Researcher: The target is an ArnR1-like winged helix-turn-helix domain-containing protein from a Nitrososphaerota archaeon, and the binder is a nanobody.

Target sequence, possibly a single domain: MLLPLEVCREVQSIPVRQGRTRRSYYEIAALIVSAASPERKTRLMYASRLNLDVLNKYLKSLIDNGLLTDDKASRTFKATPKGLQYLKAFQDYVAARQLFREKEKVMRSFLN

Starting nanobody: EVQLVESGGGVVQPGRSLRLSCAASGFTFSNYYMHWVRQAPGKGLEWIGNISPFGTTNYNPSLKSLVTISRDDSTNTLYLQMNSLRAEDTAIYYCARAIFLDDDDPVSYGYFVSWGKGTLVTVSS

Folding the sequences together gives this model.
Amino acid sequence: MLLPLEVCREVQSIPVRQGRTRRSYYEIAALIVSAASPERKTRLMYASRLNLDVLNKYLKSLIDNGLLTDDKASRTFKATPKGLQYLKAFQDYVAARQLFREKEKVMRSFLN
Amino acid sequence: EVQLVESGGGVVQPGRSLRLSCAASGFTFSNYYMHWVRQAPGKGLEWIGNISPFGTTNYNPSLKSLVTISRDDSTNTLYLQMNSLRAEDTAIYYCARAIFLDDDDPVSYGYFVSWGKGTLVTVSS
Repeated sequence: MLLPLEVCREVQSIPVRQGRTRRSYYEIAALIVSAASPERKTRLMYASRLNLDVLNKYLKSLIDNGLLTDDKASRTFKATPKGLQYLKAFQDYVAARQLFREKEKVMRSFLN
Repeated sequence: EVQLVESGGGVVQPGRSLRLSCAASGFTFSNYYMHWVRQAPGKGLEWIGNISPFGTTNYNPSLKSLVTISRDDSTNTLYLQMNSLRAEDTAIYYCARAIFLDDDDPVSYGYFVSWGKGTLVTVSS
């Protein structure tokens, strides 16, 4: 589950970067998939920090791609096995991107 | 599949030192920032610090002189060294894996993606 760093008190005292970058489609998709274990739409709104109209567009996209299932009887959404594979791939991609950026900073530090 | 297993907790006397370990499996340990977080009885989660894939550490300022975080990528193990333990250090200590989404400020925006079950440290005479 993707739990924001701000759940810790001392991370809460570190300035949170709000509005500096827009969240990508991929991050928002990961938040929704991570929360859908299963989960109701209103709770997915809170987990993703989306309004209802935008959430509905994400839900449609994620269902169409096979990452979520819609259980209309219980009014919940659940991550599929493919959705969990996506979540792992997203986490691995973000970690690799951070490692690439840190290595780039080191390389650049040797030149003007 | 991803597992983080803390060990080394127990009862220790005030003023003593203690080293906690976290054995990691199911992911590429060397690619991730790893964190220590603790929760005292009846309290919220308190961030202790982290260590980057390159060994760069960041600490909670209130704990900085008392703790040292290290990692051994060859054994997939994260360590927390705690010194001069006090009764207020009694807590469950958690190992956590995190990702960061802001390349310019890697400690302020991101997510914890995995947690251990924790190891209890009790500082008592």

Where do they meet?

Modeller: The site combines the target's largely hydrophobic N-terminal stretch, L2 to V11, with helical surfaces around E27 and from F90 to V106. The binder reaches it mainly through CDR3, helped by the other loops and the framework. Numbering is sequential along each chain, not an antibody scheme. All structures and outcomes here are computed, not measured.

Researcher: What do D103Y and F112K do in the binder's CDR3?

Modeller: D103 forms salt bridges with target R97 and R101, while F112 lies against target L3, L5, V7 and C8. The pair comes out far behind in the prediction, with no reliable placement. Lost charge pairing or lysine on a hydrophobic patch could be responsible.

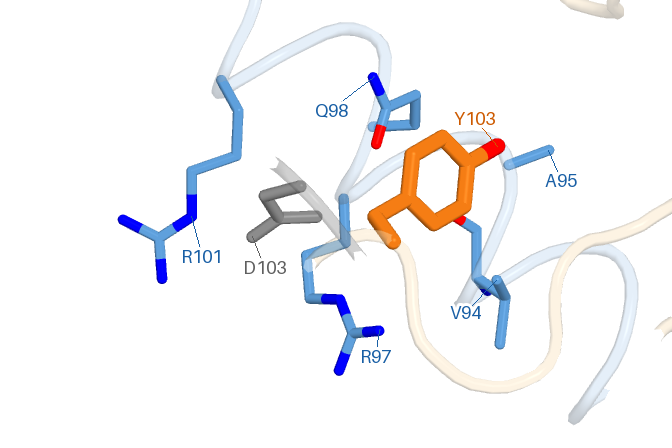
D103Y with target R97 and R101, the old side chain gray, the new orange and target residues blue. Here and below, any dashes link polar atoms that lie close in one sampled model; the text counts only contacts that most of the models share.

Researcher: And D102T, D103A and Y111L, also from the start?

Modeller: D102 pairs with target R17, and D103 with target R97 and R101. Y111 touches target L2, L3, P4 and L31 and hydrogen-bonds to E27. The predicted effect is strongly negative. No dependable pose emerges, and the cost cannot be divided among the mutations.

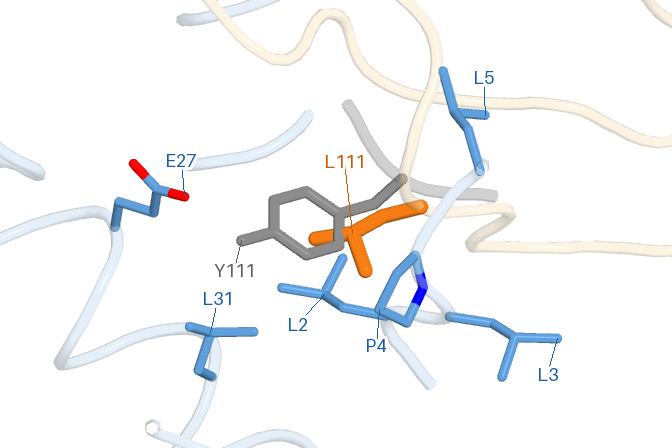
Y111L with target L2, P4, E27 and L31.

Researcher: What about F54L and D105T?

Modeller: F54 in CDR2 rests on target L99, E102 and K103; D105 in CDR3 has no lasting contact. This step comes out ahead in the prediction and becomes the working design. Leucine keeps those partners and T105 stays free, while binder S52 and T56 gain hydrogen bonds to target E102. Leucine may let CDR2 settle closer while still reaching the helix, though neither mutation is isolated.

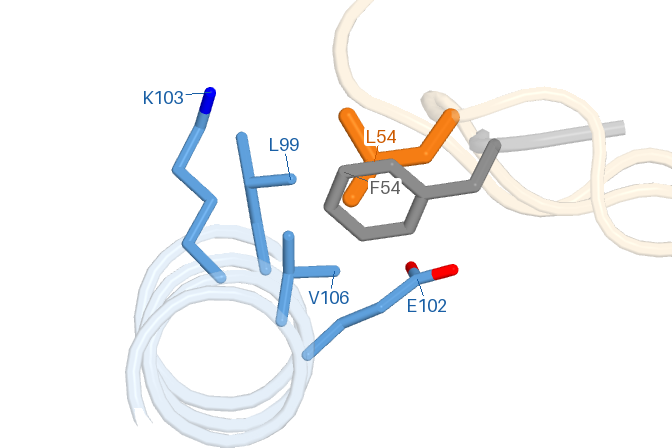
F54L with target L99, E102 and K103.

Researcher: Suppose N31Y in CDR1 joins A98F, I99V and D102W in CDR3.

Modeller: N31, A98 and D102 only graze target A95, L5 and R20, respectively; I99 sits against target F90, Q91 and V94. The predicted effect is large and negative. The binder shifts, W102 meets target T21 and R22, and framework V37 leaves target C8. Added bulk may disturb the fit.

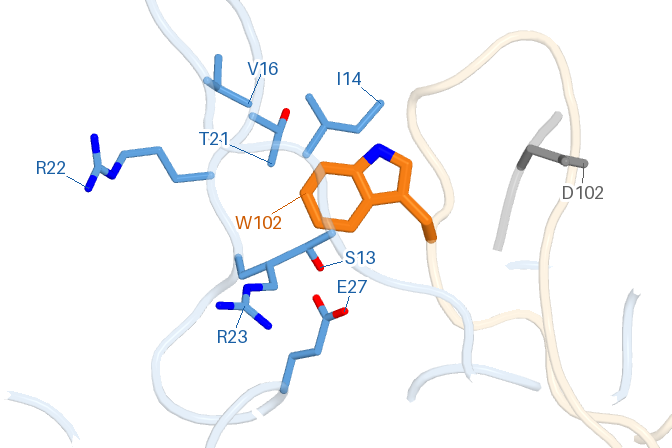
D102W with target T21 and R22.

Researcher: How about G26Q, F100Y, G110P and Y111L?

Modeller: G26 in CDR1 has no stable partner. In CDR3, F100 touches target L5 and Q98, G110 bonds backbone to backbone with target L5, and Y111 spans the target's N-terminus and E27. The set comes out ahead in the prediction and is carried forward. In a shifted pose, Y100 hydrogen-bonds to the backbone of target P15, P110 meets target I14, and L111 retains only target L2. New framework backbone bonds to target Q12 may help offset the losses.

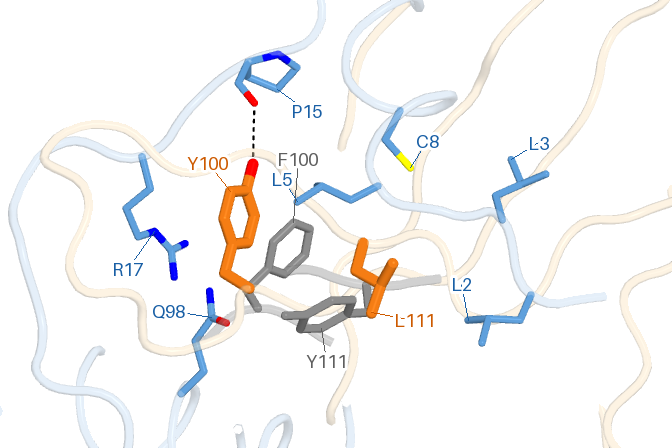
Y111L and F100Y with target L2, L5, P15 and R17.

Researcher: What follows from T105D and L111Y?

Modeller: T105 brushes target G19, R20 and R49, and L111 touches target L2. The predicted effect is negative. Tyrosine lands on target L5 and C8 instead of E27, and binder D104 loses its backbone bonds to target R20 and T21. Tyrosine's value may depend on the surrounding loop.

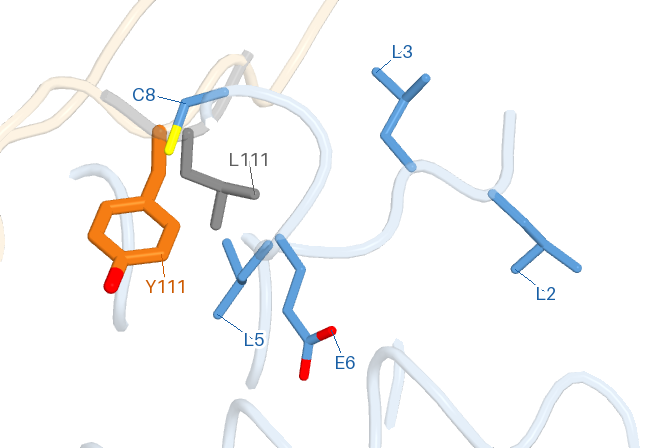
L111Y with target L2, L5 and C8.

Researcher: And L54F with D102F?

Modeller: L54 contacts target L99, E102 and K103. D102 now forms salt bridges with target R97 and R101, despite lying near the target's acidic E27. The variant falls far behind in the prediction and has no trustworthy pose. Losing those bridges is a plausible cause.

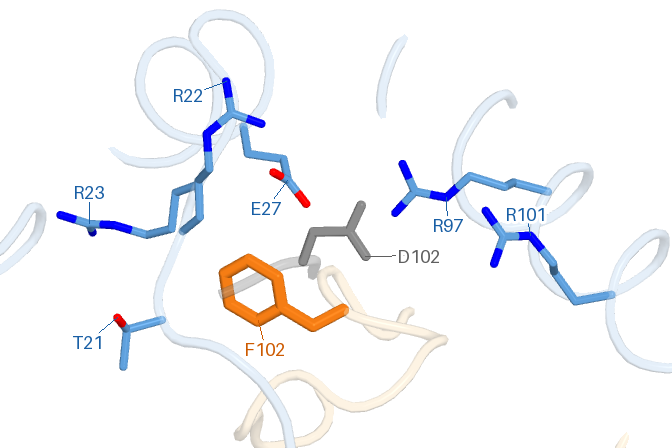
D102F with target E27, R97 and R101.

Researcher: What do V107T and Y109N do in CDR3?

Modeller: Both original residues touch target V16, and Y109 also reaches target R9 and I14. The pair comes out behind in the prediction. The pose moves, N109 keeps only target V16, and binder Y100 loses its bond to target P15. Small polar side chains probably cover this hydrophobic stretch less well.

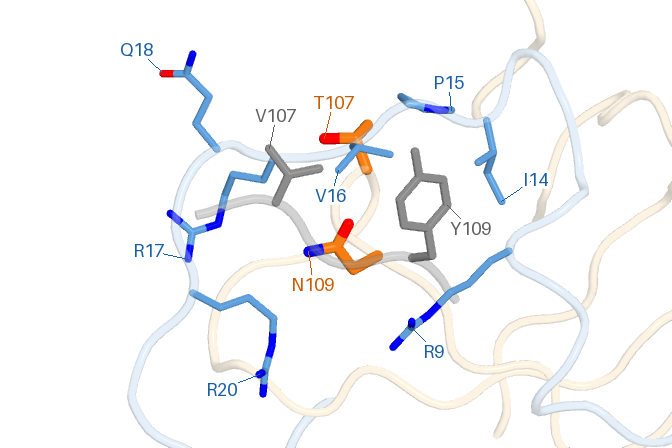
Y109N and V107T with target R9, I14 and V16.

Researcher: How do Y100S and D104Q fare?

Modeller: Y100 bonds to target P15 and lies along V16 and R17; D104 holds target R20 and T21 through its backbone. The predicted effect is strongly negative, leaving the placement uncertain. Serine may be too short to replace the ring.

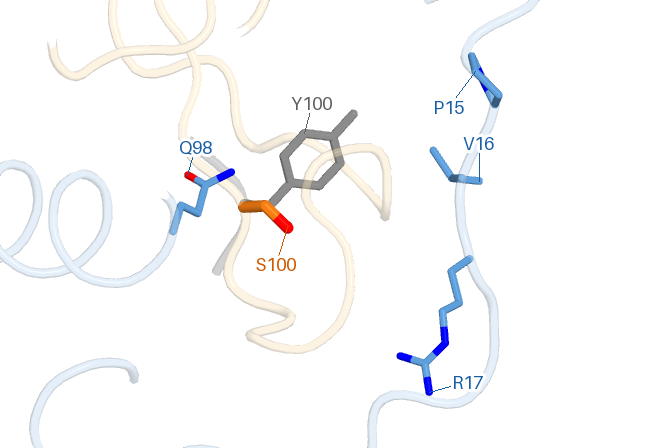
Y100S with target P15, V16 and R17.

Researcher: What happens with Y32F and Y109L?

Modeller: Y32 in CDR1 hydrogen-bonds to target Q91 and D92 and rests on A95; Y109 covers target R9, I14 and V16. Here the predicted effect is negative. F32 still touches the helix but lacks the bonding hydroxyl, L109 trades target I14 for C8, and binder F112 lets go of target L3. The missing hydrogen bonds probably contribute.

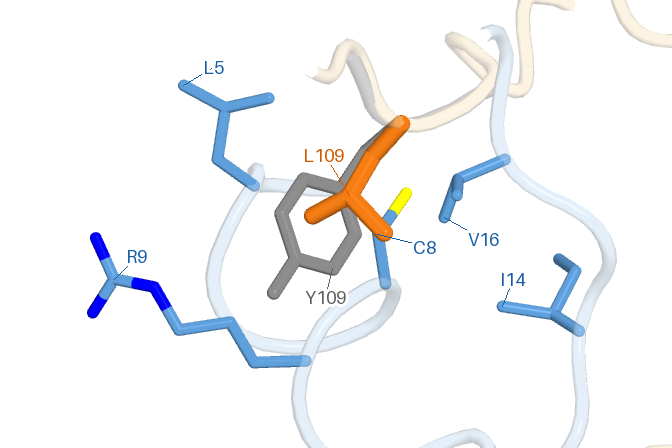
Y109L with target C8, R9, I14 and V16.

Researcher: What about L54V, Y100F and L111K?

Modeller: L54 sits by target L99, Y100 bonds to target P15, and L111 touches target L2. This step comes out far behind in the prediction. V54 hardly reaches the helix, F100 keeps its packing without the hydrogen bond, and K111 makes only glancing contacts. Each loss could contribute.

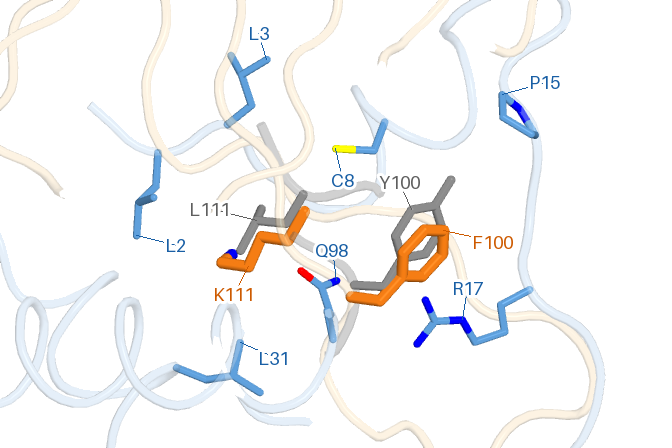
Y100F and L111K with target L2, C8, P15 and R17.

Researcher: And V107G, P110G and L111Y?

Modeller: V107, P110 and L111 touch target V16, I14 and L2, respectively. The predicted effect is positive, and all three join the working design. The pose shifts: G110 regains its backbone bond to target L5, and Y111 again lies among target L2, L3, P4 and L31, bonding to E27. The framework returns to target C8. Tyrosine misses this seat when proline precedes it, so glycine probably permits the necessary backbone shape.

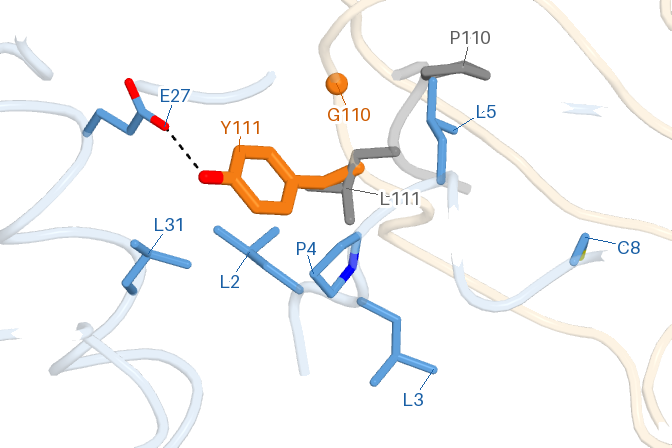
L111Y and P110G with target L2, L5, E27 and L31.

Researcher: How do F112V and V113E fare?

Modeller: F112 covers target L5, V7 and C8 and shares a backbone bond with L3; V113 touches target L2 and Q91. The pair lands far behind in the prediction, without a settled pose. Valine may underfill the patch, or glutamate may sit poorly beside target L2.

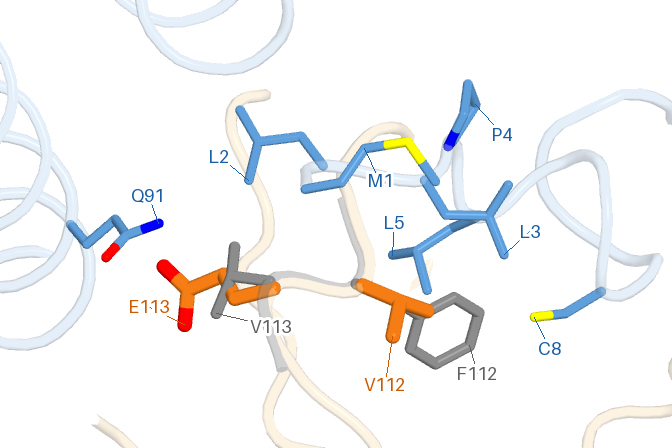
F112V and V113E with target L2, L5, C8 and Q91.

Researcher: Consider S52R, D104W and Y111R.

Modeller: S52 and D104 currently have no lasting partners, while Y111 sits between the target's N-terminus and E27. The predicted effect is strongly negative, and the placement is unreliable. Arginine could in principle pair with target E27, but may suit the surrounding leucines poorly.

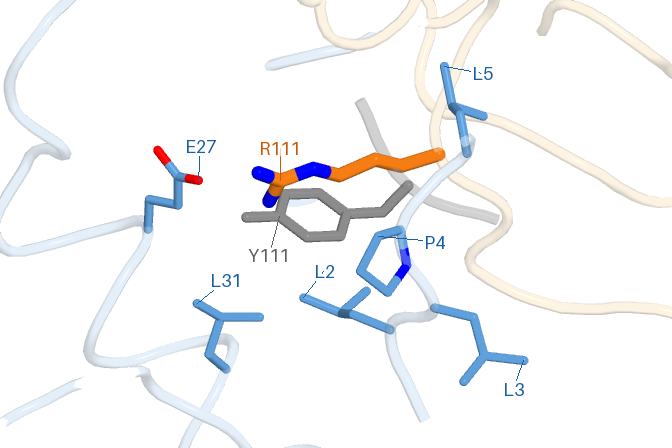
Y111R with target L2, L3, E27 and L31.

Researcher: What do L101E and Y111P do?

Modeller: L101 in CDR3 rests on target E27, F90 and V94, its backbone bonding to target R20; Y111 also meets target E27. The variant comes out far behind in the prediction, with no clear pose. Glutamate may repel target E27, and proline supplies neither an aromatic ring nor a hydroxyl.

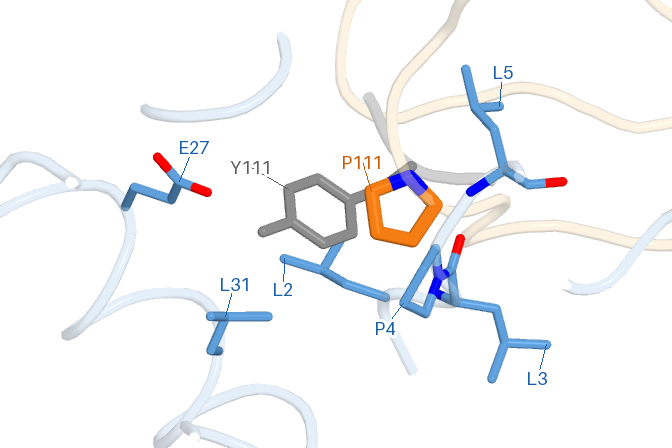
Y111P with target L3, P4, E27 and L31.

Researcher: And T105D with Y111M?

Modeller: T105 has no stable contact, and Y111 holds its place by target E27 and L31. The predicted effect is large and negative, with the placement in doubt. Methionine cannot reproduce tyrosine's hydrogen bond, though the added charge at 105 could also matter.

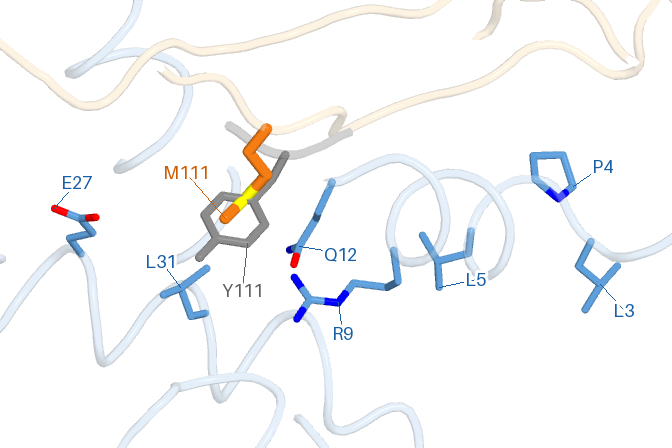
Y111M with target L3, P4, E27 and L31.

Researcher: What about D102F, G107V, G110P and Y111L?

Modeller: D102's backbone bonds to target R101, G107 grazes target I14, G110 bonds to target L5, and Y111 to target E27. The set falls far behind in the prediction and cannot be placed reliably. It differs from the previous working design only by D102F, which suggests that this version of the loop cannot accommodate phenylalanine there.

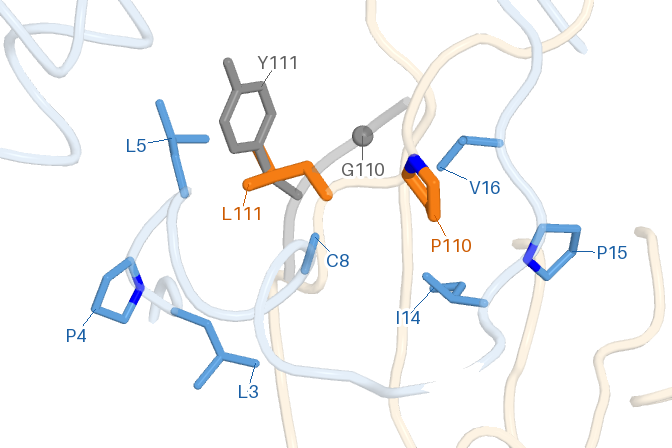
Y111L and G110P with target L3, L5, C8 and I14.

Researcher: How about G110L and Y111I?

Modeller: G110 pairs with the backbone of target L5, and Y111 bridges the target's N-terminus and E27. The predicted effect is strongly negative. The binder moves, L110 meets target I14, I111 finds no lasting partner, and the framework leaves target C8. Losing both anchors probably outweighs the new contacts.

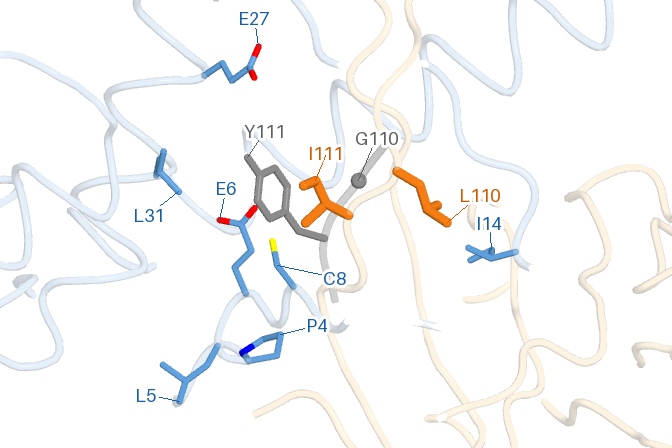
Y111I and G110L with target L5, I14, E27 and L31.

Researcher: And I99Y, D102V and F112M?

Modeller: I99 touches target Q91 and V94, D102's backbone bonds to target R101, and F112 covers target L5, V7 and C8. This step comes out far behind in the prediction. Without a dependable pose, the contacts cannot explain why, though crowding at 99 or the lost ring at 112 is plausible.

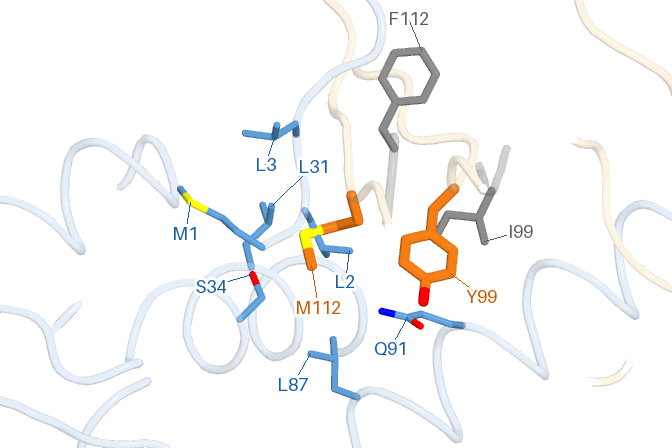
F112M and I99Y with target L2, L3, L31 and Q91.

Researcher: Which design ranks highest overall?

Modeller: The one carrying G26Q, F54L, F100Y, D105T and V107G. It comes out far ahead of the start in the prediction, with moderate confidence in its modelled interface.

Final nanobody: EVQLVESGGGVVQPGRSLRLSCAASQFTFSNYYMHWVRQAPGKGLEWIGNISPLGTTNYNPSLKSLVTISRDDSTNTLYLQMNSLRAEDTAIYYCARAIYLDDDTPGSYGYFVSWGKGTLVTVSS

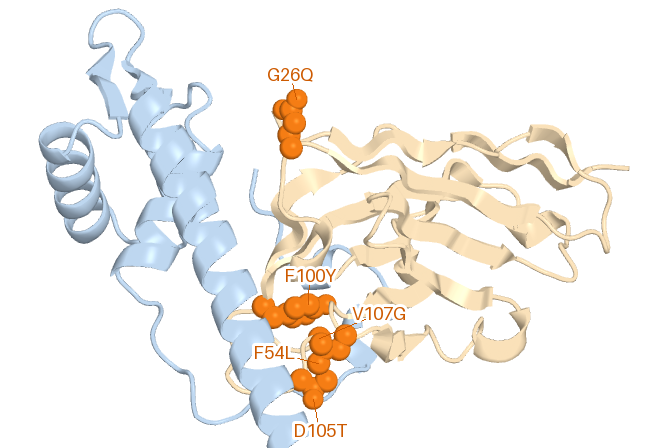
The whole final complex, with the target pale blue, the binder pale orange and side chains that differ from the start as orange spheres.

Researcher: What does this target want from a binder?

Modeller: The predictions favor a CDR3 that runs along the target's N-terminus: glycine at 110 for backbone pairing with target L5, tyrosine at 111 to cover the leucines and bond to target E27, and hydrophobic F112 and V113 alongside. Proline at 110 with leucine at 111 is workable in a different pose, so those positions are best judged together. Framework V37, L45 and W47 cover target C8 to V11.

Along the target's long helix, the predictions favor the hydroxyl of binder Y32 near target D92, leucine at 54 against target L99, aliphatic side chains at 99 and 101 on target V94, and aspartates at 102 and 103 near target R101. They disfavor charges at 101 and 111 to 113, bulky aromatics at 102, and small polar replacements for the rings at 100 and 109. Because the mutations come in groups, these preferences for single positions remain inferences.